# Swaps in a minibinder against a Treponema phosphotransferase IIA component

The target was the mannitol/fructose-specific phosphotransferase system IIA component (Ntr-type) from Treponema.

Target sequence: MVLQQIFSENTIIMNLESESKDELFHEMVQKIVDACPAVDRKAALESLFSREEKMTTGIVYQVAIPHGVMDSIDTACGAVGISKKGIEYGSLDGNAVHYVFMFLFSADDNSGHLKALKELSCLLQKPDFTRKLSDASSPKEVLSLLRDTE

Starting binder: GLLTEDEIEAFFLENEEFKELMDEYPPVALIILQDLLDIAEKEVKKLKEESDDSDDSDEEEHEKILREFDSLIENLRELLEEIIEELEEEEEEQ

Here is the predicted structure of the unmutated complex.
């Protein structure tokens, strides 16, 4: 399970304060940097915006999966955020984003990169996954939902 | 590690799980396709830089590999466009 190695209780944000994509990237990157000191904040933001410029990572069902590829890290790091009020993200379906899965991947591990997104896709296809996220009351509960890929 | 052209094709063209993802949850498939395209384009760039340093005996094999990557990139772009069109049609119906 790659997702369990990427996310921890310290990188789960139960109520995001951001209202826009730019604010969101700064808010979540700060959480990642606090938990993963090897991550350079400026480089992380640059990698996330660089990927986002190619095509929005705001998908459907109020979900976004912002991610960046970094030369300077050996191990993927990430954060999960839940927004009660919603974020103006520029999603494919034009709706606000409420569930955010942010990843910073190592440029040297494309397999881990693709595997993480594939594992997340399996979770997103499960009935009630986003409802369970919105009902979660703690980072531990959110993290336990990420373990249920099989 | 870097993905080879064969690994990208196996993940993508022959992967039944990914085909199901495209049918059931196209927006995530779209994200993965864009990432695969980026990876493939980086590999082509590296191979072209190596070709500039190569000599005669390796040139035919190198050109074959580049043609295979170029074909893969074209296939990835076509599929990306198909999924985008599907998503735009679904949005208009809402």
């Amino acid at each position: 399970m790659v997702l369990q190695q990427i996310f921890s209780e310290n990188t789960i944000i139960m109520n995001l304060e951001s209202e826009s994509k730019d604010e969101l990237f700064h808010e979540m990157v700060q959480k990642i940097v606090d938990a993963c000191p090897a991550v350079d904040r400026k480089a992380a933001l640059e990698s996330l915006f660089s990927r986002e410029e190619k095509m929005t990572t705001g998908i459907v069902y109020q979900v976004a999966i912002p991610h960046g590829v970094m030369d300077s890290i050996d191990t993927a790091c990430g954060a999960v955020g839940i927004s009660k009020k919603g974020i103006e993200y520029g999603s494919l379906d034009g709706n606000a984003v409420h569930y955010v899965f942010m990843f910073l991947f190592s440029a040297d591990d494309n397999s881990g990169h693709l595997k993480a997104l594939k594992e997340l896709s399996c979770l997103l296809q499960k009935p009630d996954f986003t409802r369970k996220l919105s009902d979660a009351s703690s980072p531990k509960e959110v993290l336990s939902l990420l373990r249920d890929t099989e | 590690g870097l993905l080879t052209e064969d690994e990208i094709e196996a993940f993508f063209l022959e992967n039944e799980e990914f085909k199901e993802l495209m049918d059931e949850y196209p927006p995530v498939a779209l994200i993965i396709l864009q990432d695969l395209l980026d990876i493939a384009e980086k590999e082509v760039k590296k191979l072209k830089e190596e070709s500039d340093d190569s000599d005669d005996s390796d040139e035919e094999e190198h050109e074959k590999i580049l043609r295979e990557f170029d074909s893969l990139i074209e296939n990835l772009r076509e599929l990306l466009e198909e999924i985008i069109e599907e998503l735009e049609e679904e949005e208009e119906e809402q």

Nobody measured binding here, so every structure and outcome below is a computed prediction.

## F11->Q and I32->V

The predicted effect of F11->Q with I32->V was that binding got neither stronger nor weaker. Binder F11, in helix 1, had rested against target L114 and K118, whereas glutamine only grazed K118. Binder I32, in helix 3, had leaned on target L117, and the shorter valine just brushed L114 and L117. Thinning these contacts was apparently tolerable, but the starting design remained the baseline.

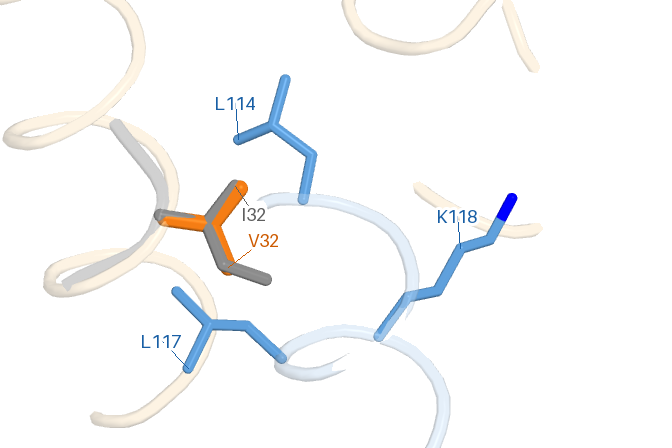
Close-up of I32->V, with the old side chain in gray, the new one in orange and target L114, L117 and K118 in blue. Only one of the repeated predictions is pictured each time, with dashes for its possible hydrogen bonds; only those that persist from model to model count as bonds in the text.

## Y25->R

Predicted affinity after Y25->R stood below that of the baseline, and the swap was dropped. From a binder loop, the tyrosine had nestled against target V60, Y61, L124 and Q125. Arginine kept Y61 and Q125 and hydrogen-bonded to the L124 backbone, but gave up the packing with V60 and L124. A flexible, charged chain probably suited this largely nonpolar patch less well than a flat ring.

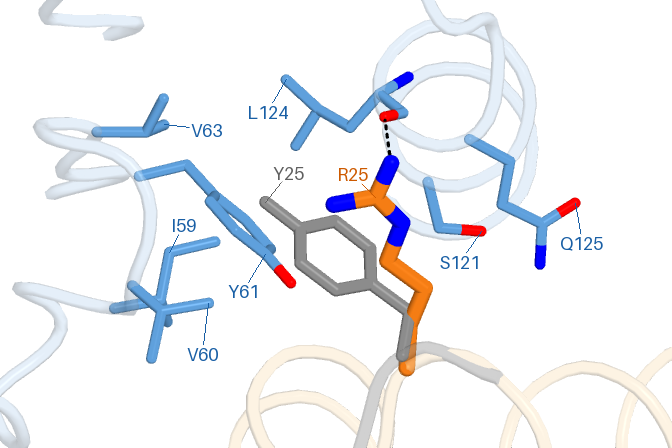
Close-up of Y25->R with target residues including V60, Y61, L124 and Q125.

## I31->K

With I31->K in the binder, binding was predicted to weaken sharply. The isoleucine, in helix 3, had sat among target T57, I59 and I65 while its backbone hydrogen-bonded to R51. The lysine mutant could not be placed reliably on the target, so its contacts were unknown, and it was discarded. Pushing a positive charge into a greasy spot beside target R51 was a plausible cause.

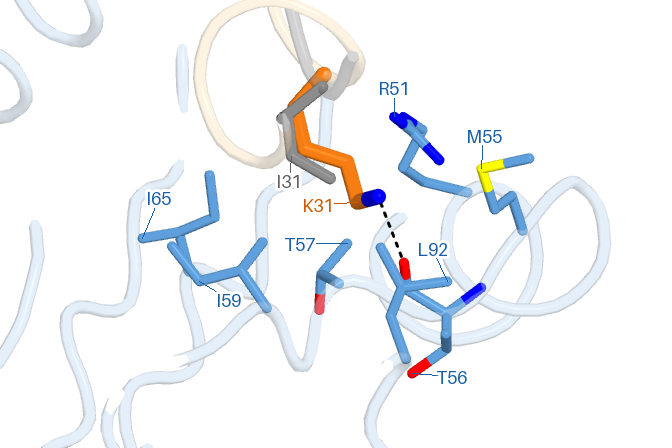
Close-up of I31->K with target residues including R51, T57, I59 and I65.

## L3->Y

Modelled binding after L3->Y was on par with the baseline. In the binder's N-terminal loop, leucine had touched target N110, and tyrosine lay against S111 instead. Trading one small polar neighbor for another seemed to give the larger ring no advantage, so L3 stayed.

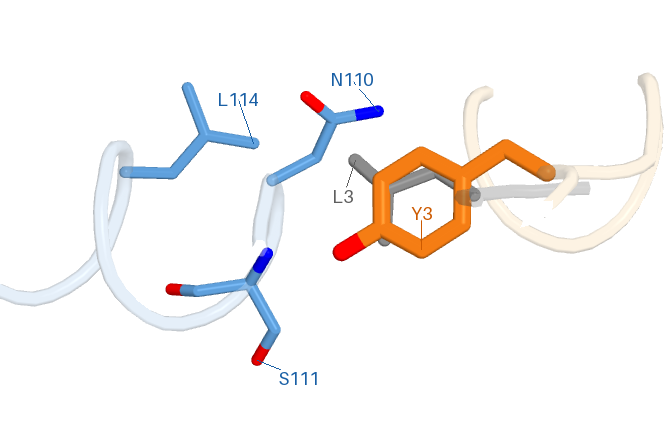
Close-up of L3->Y with target N110, S111 and L114.

## D38->I

The D38->I mutant was expected to keep the strength of the baseline. The aspartate, in binder helix 3, had both touched target K54 and formed a salt bridge with it. Isoleucine kept only the nonpolar contact, and binder I31 also lost touch with target I65. The salt bridge thus looked dispensable, perhaps because packing along the lysine's hydrocarbon stem compensated. The swap was not kept.

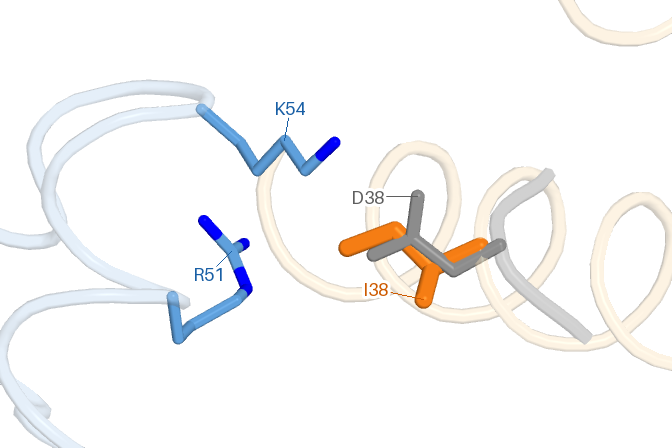
Close-up of D38->I with target R51 and K54.

## Y25->F

The predicted effect of Y25->F was stronger binding, and this mutant became the baseline. Phenylalanine met the same target residues as tyrosine had: V60, Y61, L124 and Q125. Elsewhere, binder L21 lost its contact with target S121. The contacts alone did not explain the gain, but together with the arginine result it suggested that this patch preferred a purely nonpolar ring, with no polar tip to strip of water.

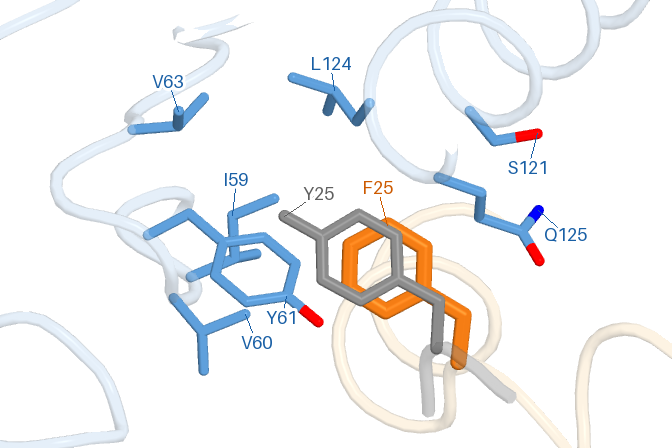
Close-up of Y25->F with target residues including V60, Y61, L124 and Q125.

## E91->L

Computed affinity after E91->L stood level with the baseline. Near the end of binder helix 4, glutamate had only skimmed target L92 and D93, while leucine settled against both. The closer contact may have been too peripheral to matter, and E91 was retained.

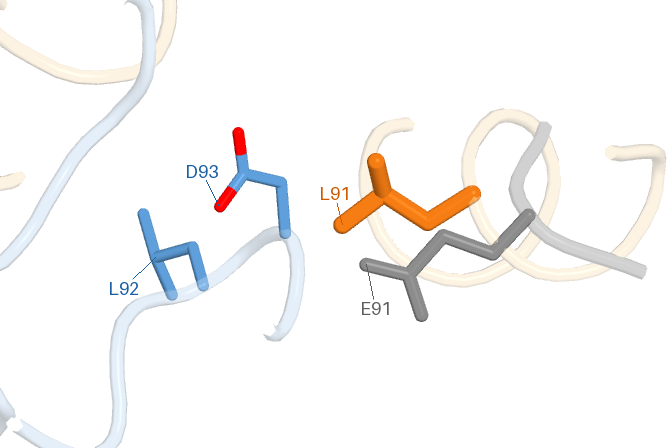
Close-up of E91->L with target L92 and D93.

## N15->D and V28->A

Introducing N15->D and V28->A together was predicted to improve binding greatly, and both entered the baseline. In a binder loop, N15 had been at the edge of contact with target K118, and aspartate formed a salt bridge with it. In helix 3, V28 had pressed on target S121, whereas alanine only lightly touched I59 and S121.

Around them, binder L21 regained target S121 and binder F25 reached target I59, while binder K42 lost a salt bridge to target D71. The new charge pair could have helped, as could a smaller residue letting its neighbors settle closer. Neither swap was tried alone, so the credit could not be divided.

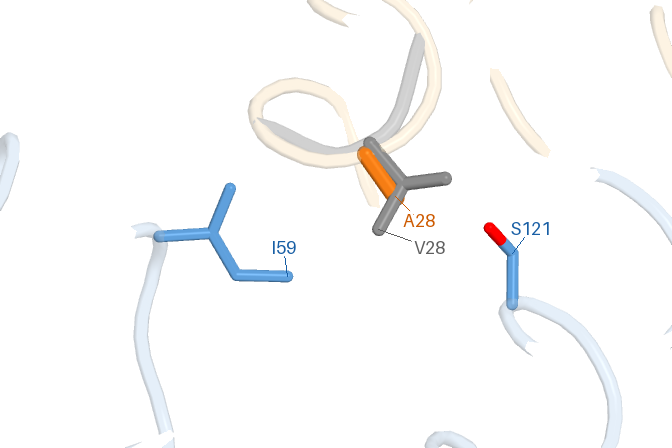
Close-up of V28->A with target I59 and S121.

## E20->N

Predicted binding after E20->N matched the baseline. The glutamate, in binder helix 2, had made no lasting contact with the target, and asparagine merely grazed target Q125. So faint a touch presumably added little, and the swap was left out.

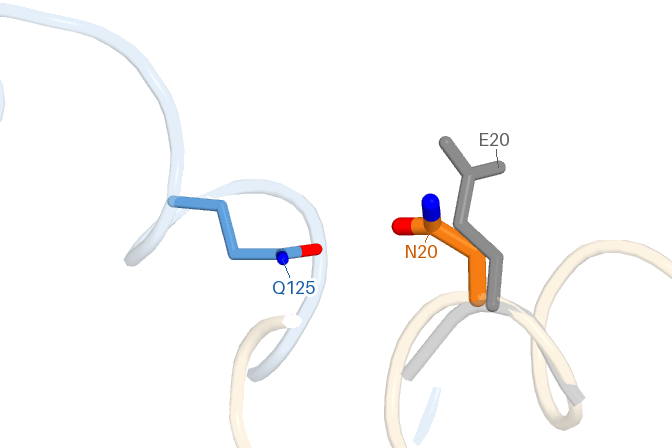
Close-up of E20->N with target Q125.

## L30->D and D38->S

The mutant carrying L30->D and D38->S lost predicted strength against the baseline and was set aside. Both sites lay in binder helix 3. Aspartate at 30 still touched target M55, but put a charge where leucine had offered a nonpolar partner. Serine at 38 lost the salt bridge to target K54 and hardly reached that residue.

Binder Q34 also lost target R51, while binder F11, F12 and I32 picked up target K115, L114 and K118, respectively. Since D38->I had been tolerated, the missing salt bridge alone seemed an unlikely cause. The charge beside M55 or the reduced packing on K54 could each have contributed.

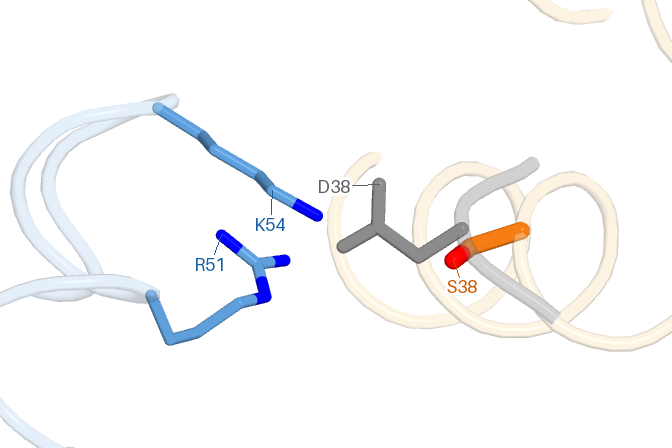
Close-up of D38->S with target R51 and K54.

## I31->V

The expected effect of I31->V was no real change in binding. Valine preserved the backbone hydrogen bond to target R51 and the contacts with T57 and I65, losing I59. Unlike lysine, it was still branched and nonpolar, which seemed to matter more than exact size. The baseline kept isoleucine.

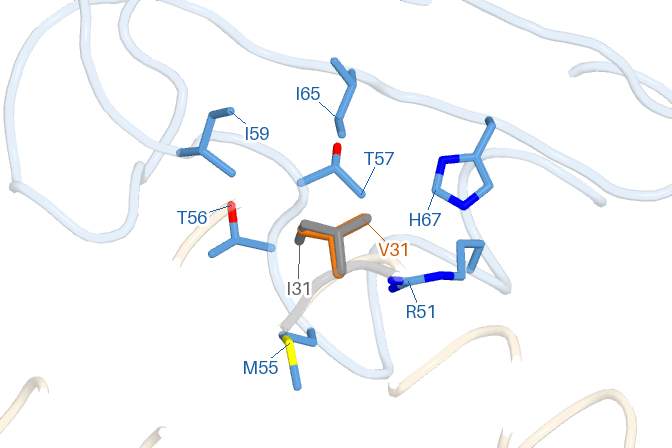
Close-up of I31->V with target residues including R51, T57, I59 and I65.

## L79->G

Predicted affinity after L79->G stood above that of the baseline, so the swap was carried forward. Neither residue at this site in binder helix 4 made steady contact with the target. The differences appeared at binder G1, which exchanged a backbone hydrogen bond with target D108 for hydrogen bonds with D109 and S111. Any benefit was presumably indirect, and the contacts did not explain how glycine, which usually destabilizes helices, produced it.

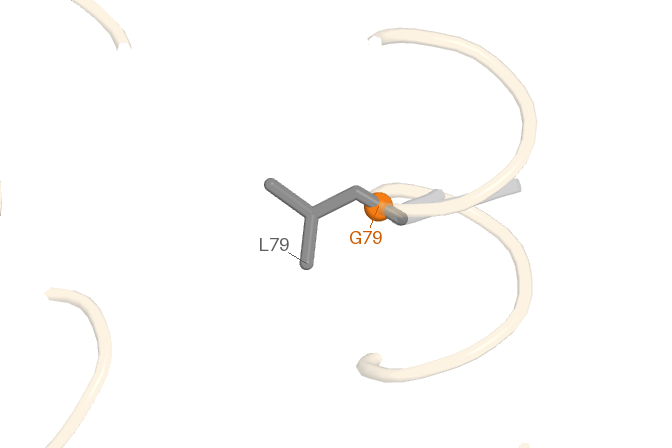
Close-up of L79->G, with no target residue near enough to be drawn.

## L21->E

Once L21->E was introduced, binding was expected to weaken drastically, and the mutant was rejected. The leucine, in binder helix 2, had lain across target K118, S121 and Q125. Glutamate replaced that packing with hydrogen bonds to S121 and Q125. Binder G1 also slipped from target D109 and S111 back to D108, while binder I31 and Q34 gained target T57 and K54, respectively.

The new hydrogen bonds probably could not repay the cost of partly burying a charge and losing the leucine's fit. Even polar target residues can offer surfaces that suit a hydrophobic partner.

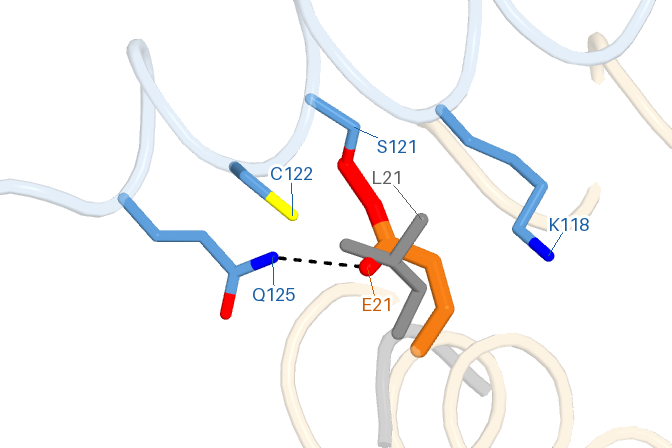
Close-up of L21->E with target K118, S121, C122 and Q125.

## I31->V with G79 present

Modelled binding after I31->V was comparable to that of the updated baseline. Here isoleucine had touched target I59 and I65, and valine touched T57 and I65, with the backbone hydrogen bond to R51 intact. Either branched side chain again appeared adequate, and I31 stayed.

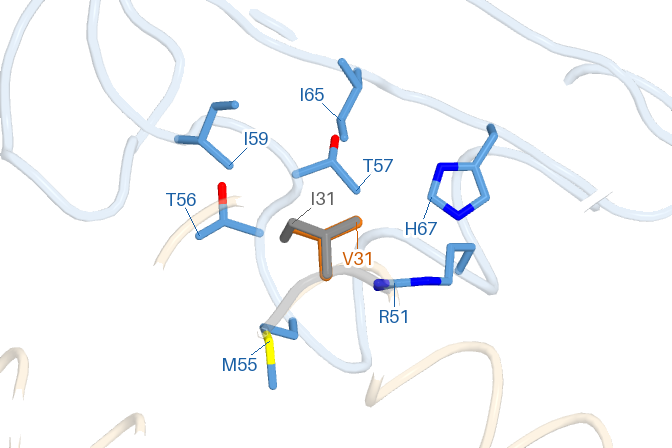
Close-up of I31->V with target residues including R51, T57, I59 and I65.

## E91->L with G79 present

The E91->L mutant held the predicted strength of the baseline. Glutamate had made only a glancing contact with target L92, while leucine rested on L92 and D93. As before, extra packing at this end of the binder brought no evident benefit and was not adopted.

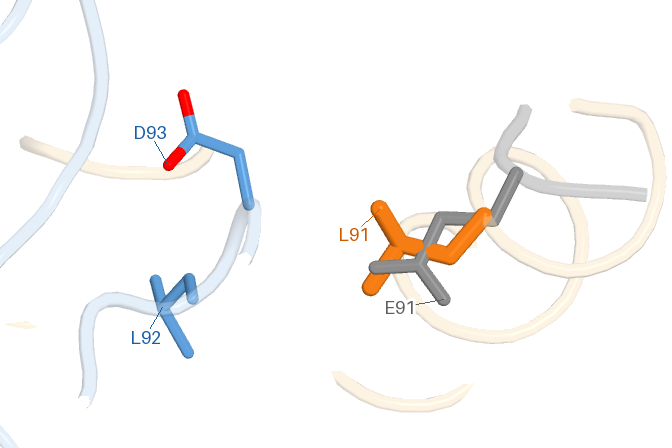
Close-up of E91->L with target L92 and D93.

## G1->N and K19->Q

The computed effect of G1->N with K19->Q was to leave binding about where it was. The backbone of binder G1 had hydrogen-bonded to target D109, N110 and S111. Asparagine bonded to D108, D109 and N110 instead, and binder L3 lost its backbone hydrogen bond to N110. Position 19, in binder helix 2, had no steady target partner with either side chain. The N-terminus seemed able to attach in several ways, and neither swap was kept.

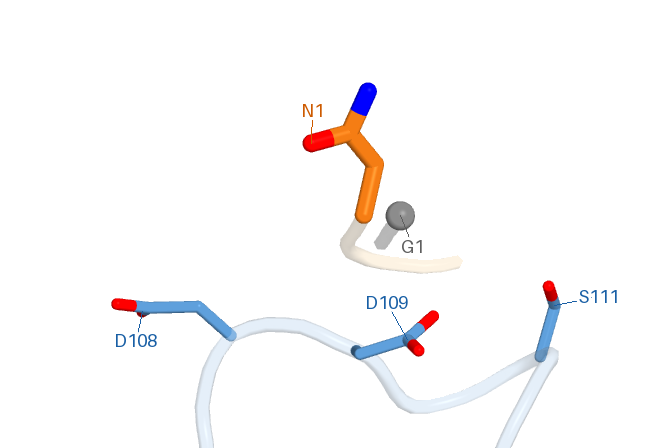
Close-up of G1->N with target D108, D109 and S111.

## E20->N with G79 present

Computed affinity after E20->N stayed level with the baseline. Glutamate had again made no lasting target contact, and this time asparagine hydrogen-bonded to target Q125. A bond at the rim probably gained little over bonding to water, so E20 remained.

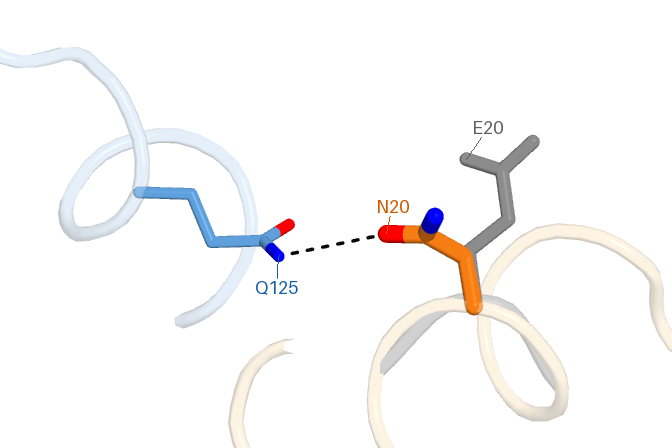
Close-up of E20->N with target Q125.

## The best design and what the target wanted

The best design carried N15->D, Y25->F, V28->A and L79->G. It was predicted to bind far better than the start, with a confidently modelled interface.

Its sequence: GLLTEDEIEAFFLEDEEFKELMDEFPPAALIILQDLLDIAEKEVKKLKEESDDSDDSDEEEHEKILREFDSLIENLREGLEEIIEELEEEEEEQ

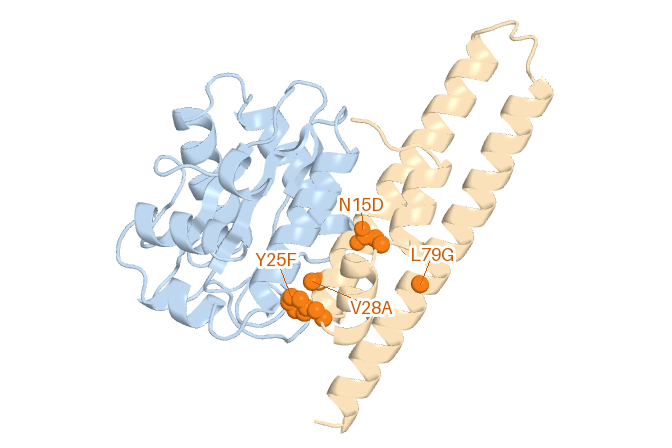
The whole final complex, with the target in pale blue, the binder in pale orange and the side chains that differ from the start as orange spheres.

The predictions favored nonpolar side chains at three binder positions: leucine at 21 against target K118, S121 and Q125; phenylalanine at 25 against target I59, V60, Y61 and L124; and isoleucine or valine at 31 beside target I65. They also favored aspartate at 15, facing target K118, together with alanine at 28, though only as a pair. Glycine at 79 helped for unclear reasons and offered no general rule.

Binder D35 retained its salt bridge to target R51 and hydrogen bonds to H67 and H113, and binder E17 its salt bridge to K118, but neither was varied, so their importance went untested. Swaps at binder positions 3, 20 and 91 made little predicted difference, and position 38 accepted isoleucine.

What the predictions argued against most clearly was charge at the nonpolar sites, namely glutamate at 21, arginine at 25 and lysine at 31, along with the pairing of aspartate at 30 and serine at 38. At 21 and 25, new hydrogen bonds did not appear to make up for lost packing.